Client: A leucine on my target, an HTH arsR-type domain-containing protein, lies where both helices of my minibinder meet it.

The target sequence is: MKDLFKIQADISKPLASARRLEIIYALGEGEKSVAELISILGLPKPNVSQHLAALRASGMVTTRRSGVSILYSIANPKINQACELLREVMVEQFEESSRLMKSLDEARKKVRI

The starting binder is: GDDGVEAAGGDDAFLKKVAKVLQKLAKKSKKELREFAEEHPGDKEGLKKLQDQNFAEMFDAVMAAAQ

Consultant: That is target Leu86, part of a largely nonpolar helical surface. None of these binders has been made or assayed, so the structures and binding effects are all predictions.

Client: What comes of changing the binder with S29A, A37I and F55R?

Consultant: Together they are expected to help, and this candidate becomes the current lead. On binder helix 1, Ala29 gives up a hydrogen bond to target Gln93, while Ile37 reaches beyond target Leu100 to Ser97 and Met101. On helix 2, Arg55 keeps target Met90 and trades Gln93 for Leu21. Broader packing may outweigh the lost bond, but no single substitution can take the credit.

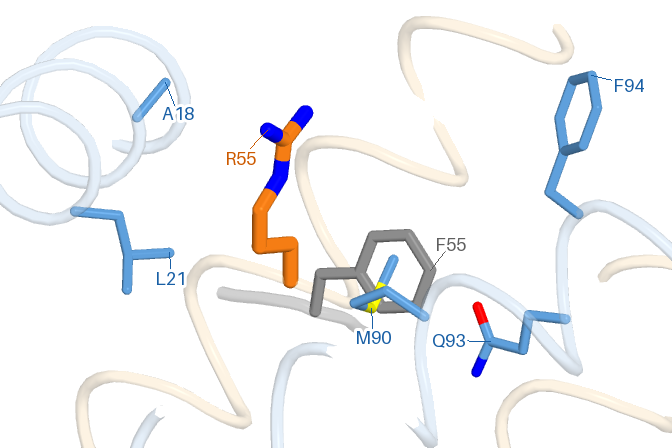
F55R, old side chain gray and new orange, with target Leu21, Met90 and Gln93 in blue. The close-ups each come from a single predicted structure, whose polar contacts are dashed; the text follows the consensus of the predictions, so the two can differ.

Client: And M58E?

Consultant: It is expected to hurt badly. Met58 on binder helix 2 rests against target Leu86, Val89 and Met90, and the candidate has no reliable placement. Burying a charge among those nonpolar groups is probably costly.

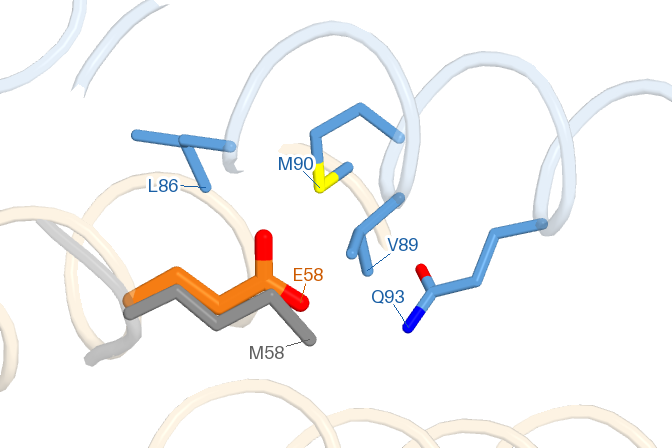
M58E overlaid on the earlier pose, near target Leu86, Val89 and Met90.

Client: What about L15R, R34Y and A66V?

Consultant: That set is expected to hurt considerably. Binder Tyr34 adds a hydrogen bond to target Glu96, and Val66 settles against target Met60 and Ile79. However, Arg15 on helix 1 loses the leucine's contacts with target Gln81 and Ala82, keeping only Leu85. That loss may outweigh the gains.

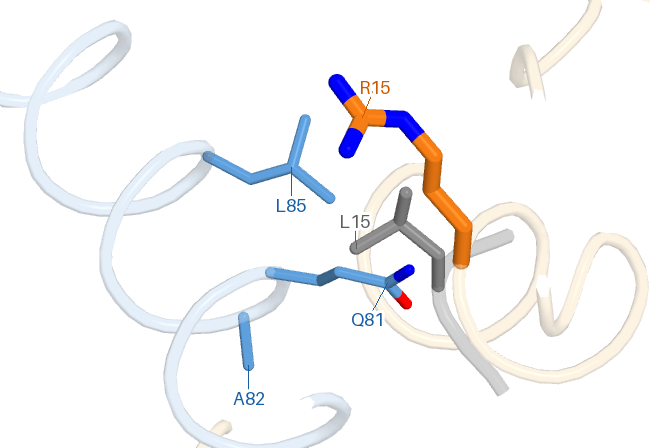
L15R beside target Gln81, Ala82 and Leu85.

Client: How does F14I fare?

Consultant: This substitution is expected to hurt greatly. Phe14 on binder helix 1 lies against target Lys78 and Ala82, whereas isoleucine makes no lasting contact. The shorter, branched side chain seems to lack the ring's reach.

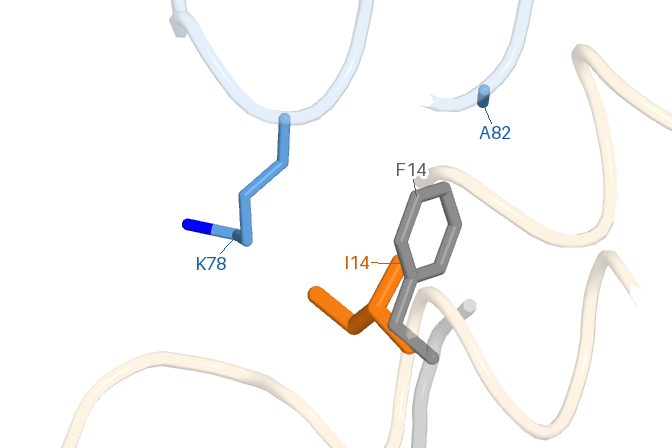
F14I beside target Lys78 and Ala82.

Client: Suppose the candidate carries K30L, I37M and Q51R?

Consultant: They are expected to hurt severely, and no dependable pose emerges. Binder Lys30's salt bridge to target Glu96 is removed, Ile37's fit against target Ser97, Leu100 and Met101 is altered, and position 51 brings a charge near target Met90 and Phe94. Any of these could be responsible.

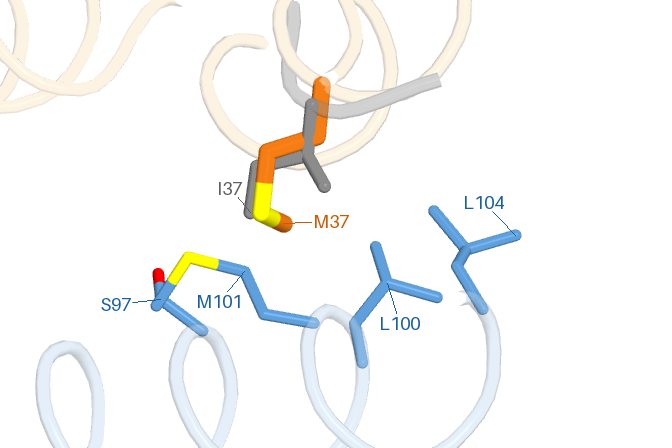
I37M overlaid on the earlier pose, near target Ser97, Leu100 and Met101.

Client: What does R34K do?

Consultant: It is expected to hurt a great deal. Arg34 on binder helix 1 leans on target Leu100, and with lysine the binder's placement becomes uncertain. The charge is unchanged, and the contacts do not explain so large an effect.

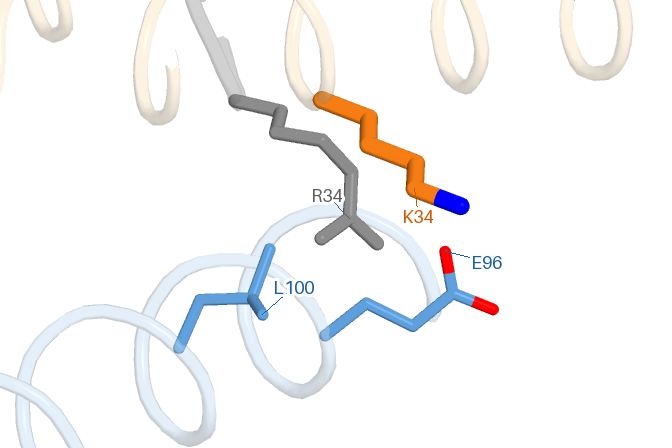
R34K with target Glu96 and Leu100.

Client: And A29M?

Consultant: Methionine there is expected to hurt sharply. Like the alanine on binder helix 1, it only grazes target Gln93, while binder Ala56 gains contact with target Lys13. Nothing in these contacts accounts for the result.

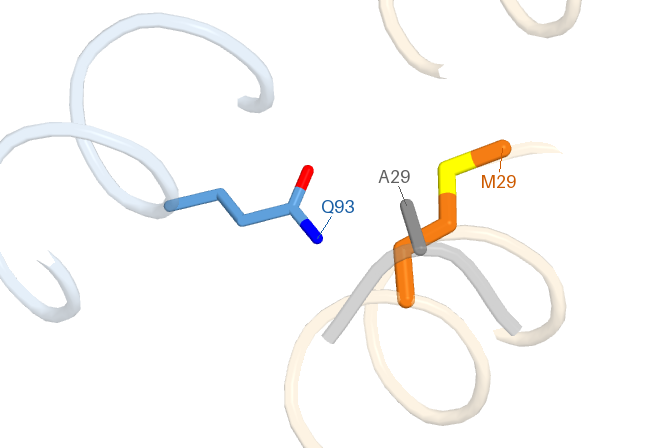
A29M beside target Gln93.

Client: What happens with F59V?

Consultant: It is expected to hurt. Phe59 on binder helix 2 spans target Ser17, Arg20, Leu21, Met60 and Leu86, while valine retains only Ser17 and Leu21. Nearby binder residues pick up contacts, but apparently cannot replace the large ring.

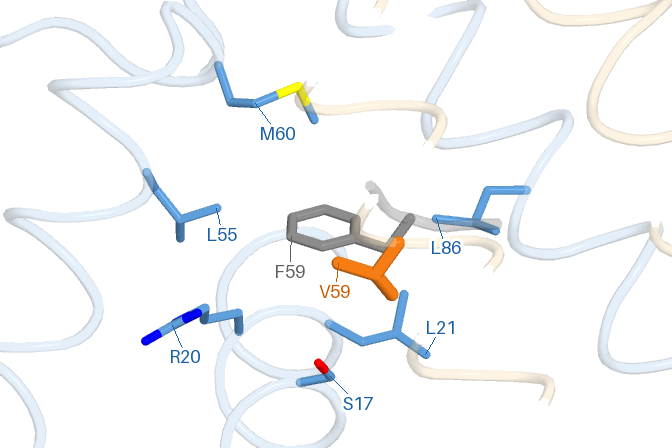
F59V among target Ser17, Arg20, Leu21, Met60 and Leu86.

Client: How about Q51L?

Consultant: This one is expected to help, and it joins the current lead. Gln51 on binder helix 2 only skims the target, whereas leucine nestles against target Met90, Gln93 and Phe94. A nonpolar side chain likely suits the methionine and aromatic ring better than an amide that prefers water.

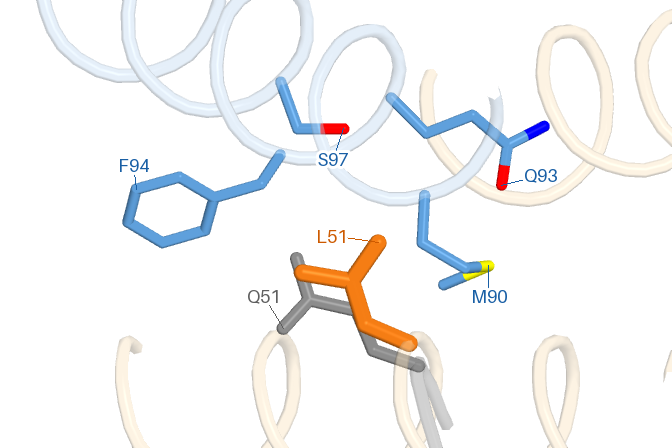
Q51L with target Met90, Gln93 and Phe94.

Client: What of K30R, R34E and V62I?

Consultant: The combination is expected to help, so the current lead takes all three. Binder Arg30 extends the salt bridging from target Glu96 to Glu92 as well, and Glu34 still touches target Leu100. On helix 2, Ile62 keeps target Met60 and adds Ala82 and Leu86. Better charge pairing and fuller packing are both plausible causes, though their shares are unknown.

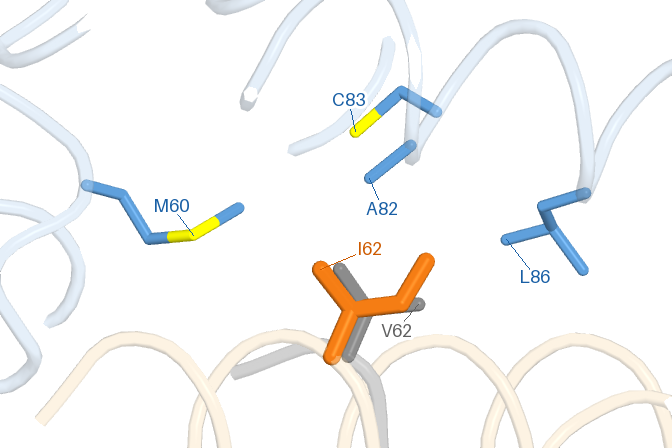
V62I among target Met60, Ala82 and Leu86.

Client: And L47V, M63R and A66R?

Consultant: These are expected to hurt heavily, leaving no trustworthy pose. In the current lead's helix 2, Leu47 meets target Ser97 and Met101, Met63 meets target Ser58 and Met60, and Ala66 brushes the target's Gly59 loop. Valine may fall short, or the arginines may crowd that loop.

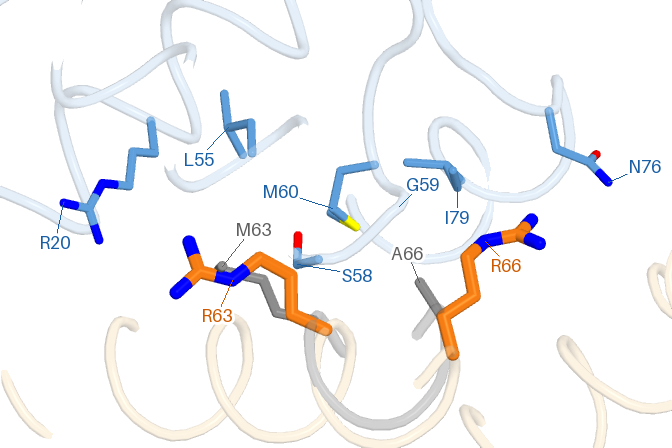
M63R and A66R overlaid on the earlier pose, near target Ser58, Gly59 and Met60.

Client: How do F14L, G42A and Q53L turn out?

Consultant: They are expected to hurt badly, and the binder cannot be placed with confidence. Binder Gly42, in the loop, and Gln53 hardly reach the target, while Phe14 covers target Lys78, Ile79 and Ala82. Losing the ring is a reasonable suspect given F14I, though replacing glycine could also strain the loop.

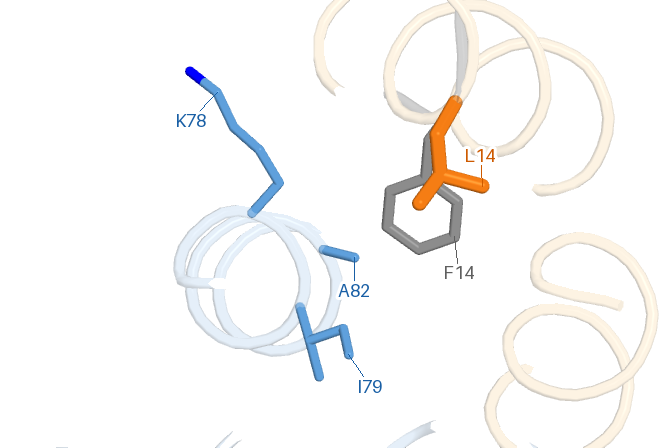
F14L overlaid on the earlier pose, near target Lys78, Ile79 and Ala82.

Client: What about A7N, D11P and Q53E?

Consultant: As a group they are expected to hurt greatly, with no clear bound arrangement. Binder Ala7 and Gln53 make little contact, but Asp11 hydrogen-bonds to target Asn76 and touches Lys78. Proline cannot offer that side-chain bond and may distort helix 1, although its effect is not isolated.

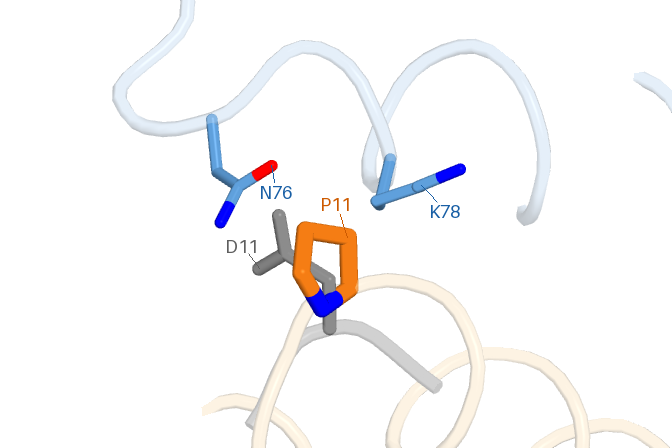
D11P overlaid on the earlier pose, near target Asn76 and Lys78.

Client: And a candidate with L22F, R30F and H40V?

Consultant: Those substitutions are expected to hurt severely, and the pose is unresolved. Binder Leu22 fits against target Leu85 and Leu86, where a ring may be too bulky. Phe30 cannot form arginine's salt bridges to target Glu92 and Glu96. Binder His40, in the loop, has little contact to lose.

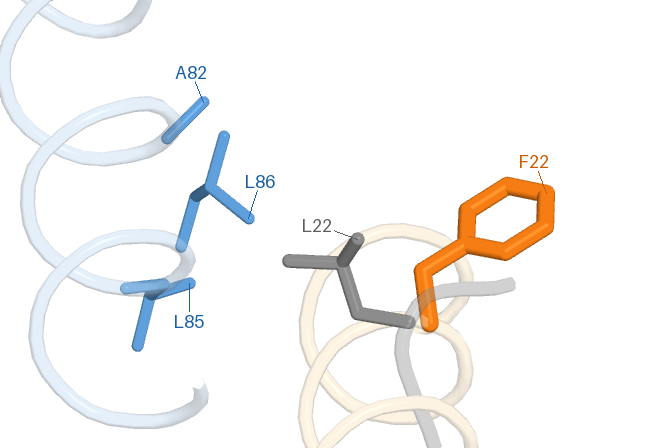
L22F overlaid on the earlier pose, near target Ala82, Leu85 and Leu86.

Client: What does L15K do?

Consultant: Lysine is expected to hurt considerably. Binder Leu15 sits against target Lys78, Gln81 and Ala82, whereas its replacement merely brushes Gln81. Binder Arg30 also loses its bridge to target Glu92. As with L15R, a positive charge near target Lys78 seems a poor exchange for nonpolar packing.

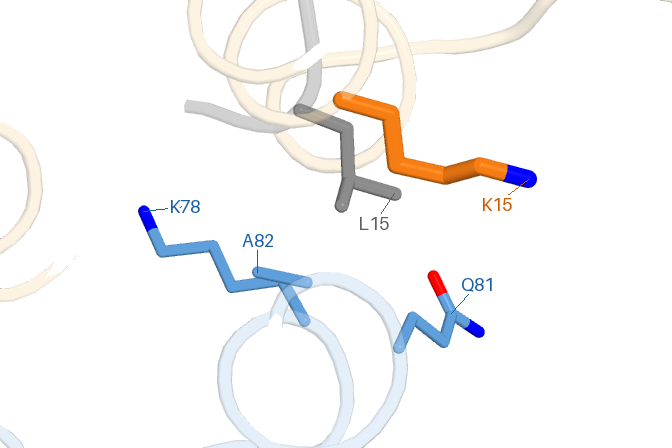
L15K beside target Lys78, Gln81 and Ala82.

Client: How about L51E, Q53E and R55M?

Consultant: These helix 2 substitutions are expected to hurt. Binder Glu51 keeps target Phe94 but loses Met90 and Gln93, and Glu53 stays peripheral. Binder Met55 keeps target Met90 while exchanging Leu21 and Leu86 for Ser17 and Ala18. Given Q51L, losing the leucine probably contributes.

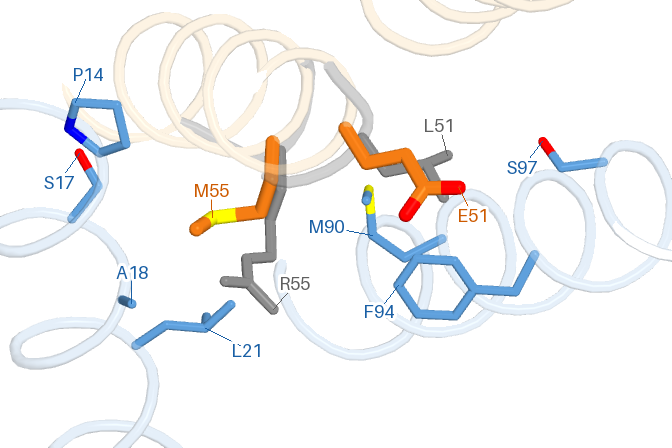
R55M and L51E with target Ser17, Ala18, Leu21, Met90 and Phe94.

Client: Which design is best overall?

Consultant: The current lead, carrying S29A, K30R, R34E, A37I, Q51L, F55R and V62I. It is predicted to be far better than the start, with a confidently modelled interface.

Its sequence is: GDDGVEAAGGDDAFLKKVAKVLQKLAKKARKELEEFIEEHPGDKEGLKKLLDQNRAEMFDAIMAAAQ

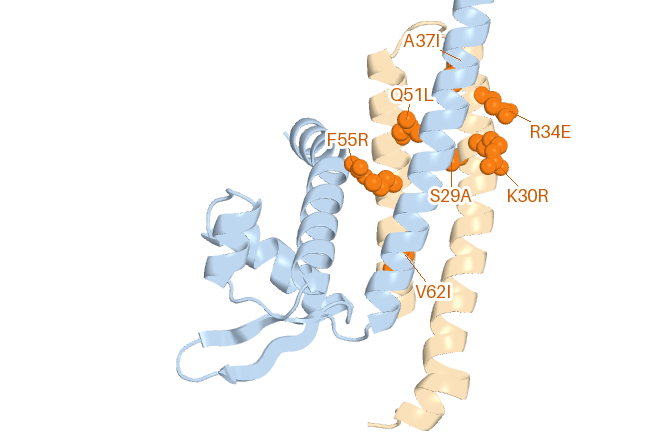
The final complex, target pale blue and binder pale orange, with side chains that differ from the start as orange spheres.

Client: So what does this target want from a binder?

Consultant: The predictions favor broad nonpolar packing from both helices. On the binder, that means aromatic rings at 14 and 59, leucine at 15 against target Ala82, methionine at 58 against target Leu86, and leucine at 51 against target Met90 and Phe94.

Binder Ile37, Ile62 and Arg55 add packing, and Arg30 pairs with target Glu92 and Glu96, though their support comes only from combined substitutions, as does the case for keeping binder Asp11 and Leu22. The predictions disfavor smaller side chains at binder positions 14 and 59, and charges at 15, 58 and probably 51.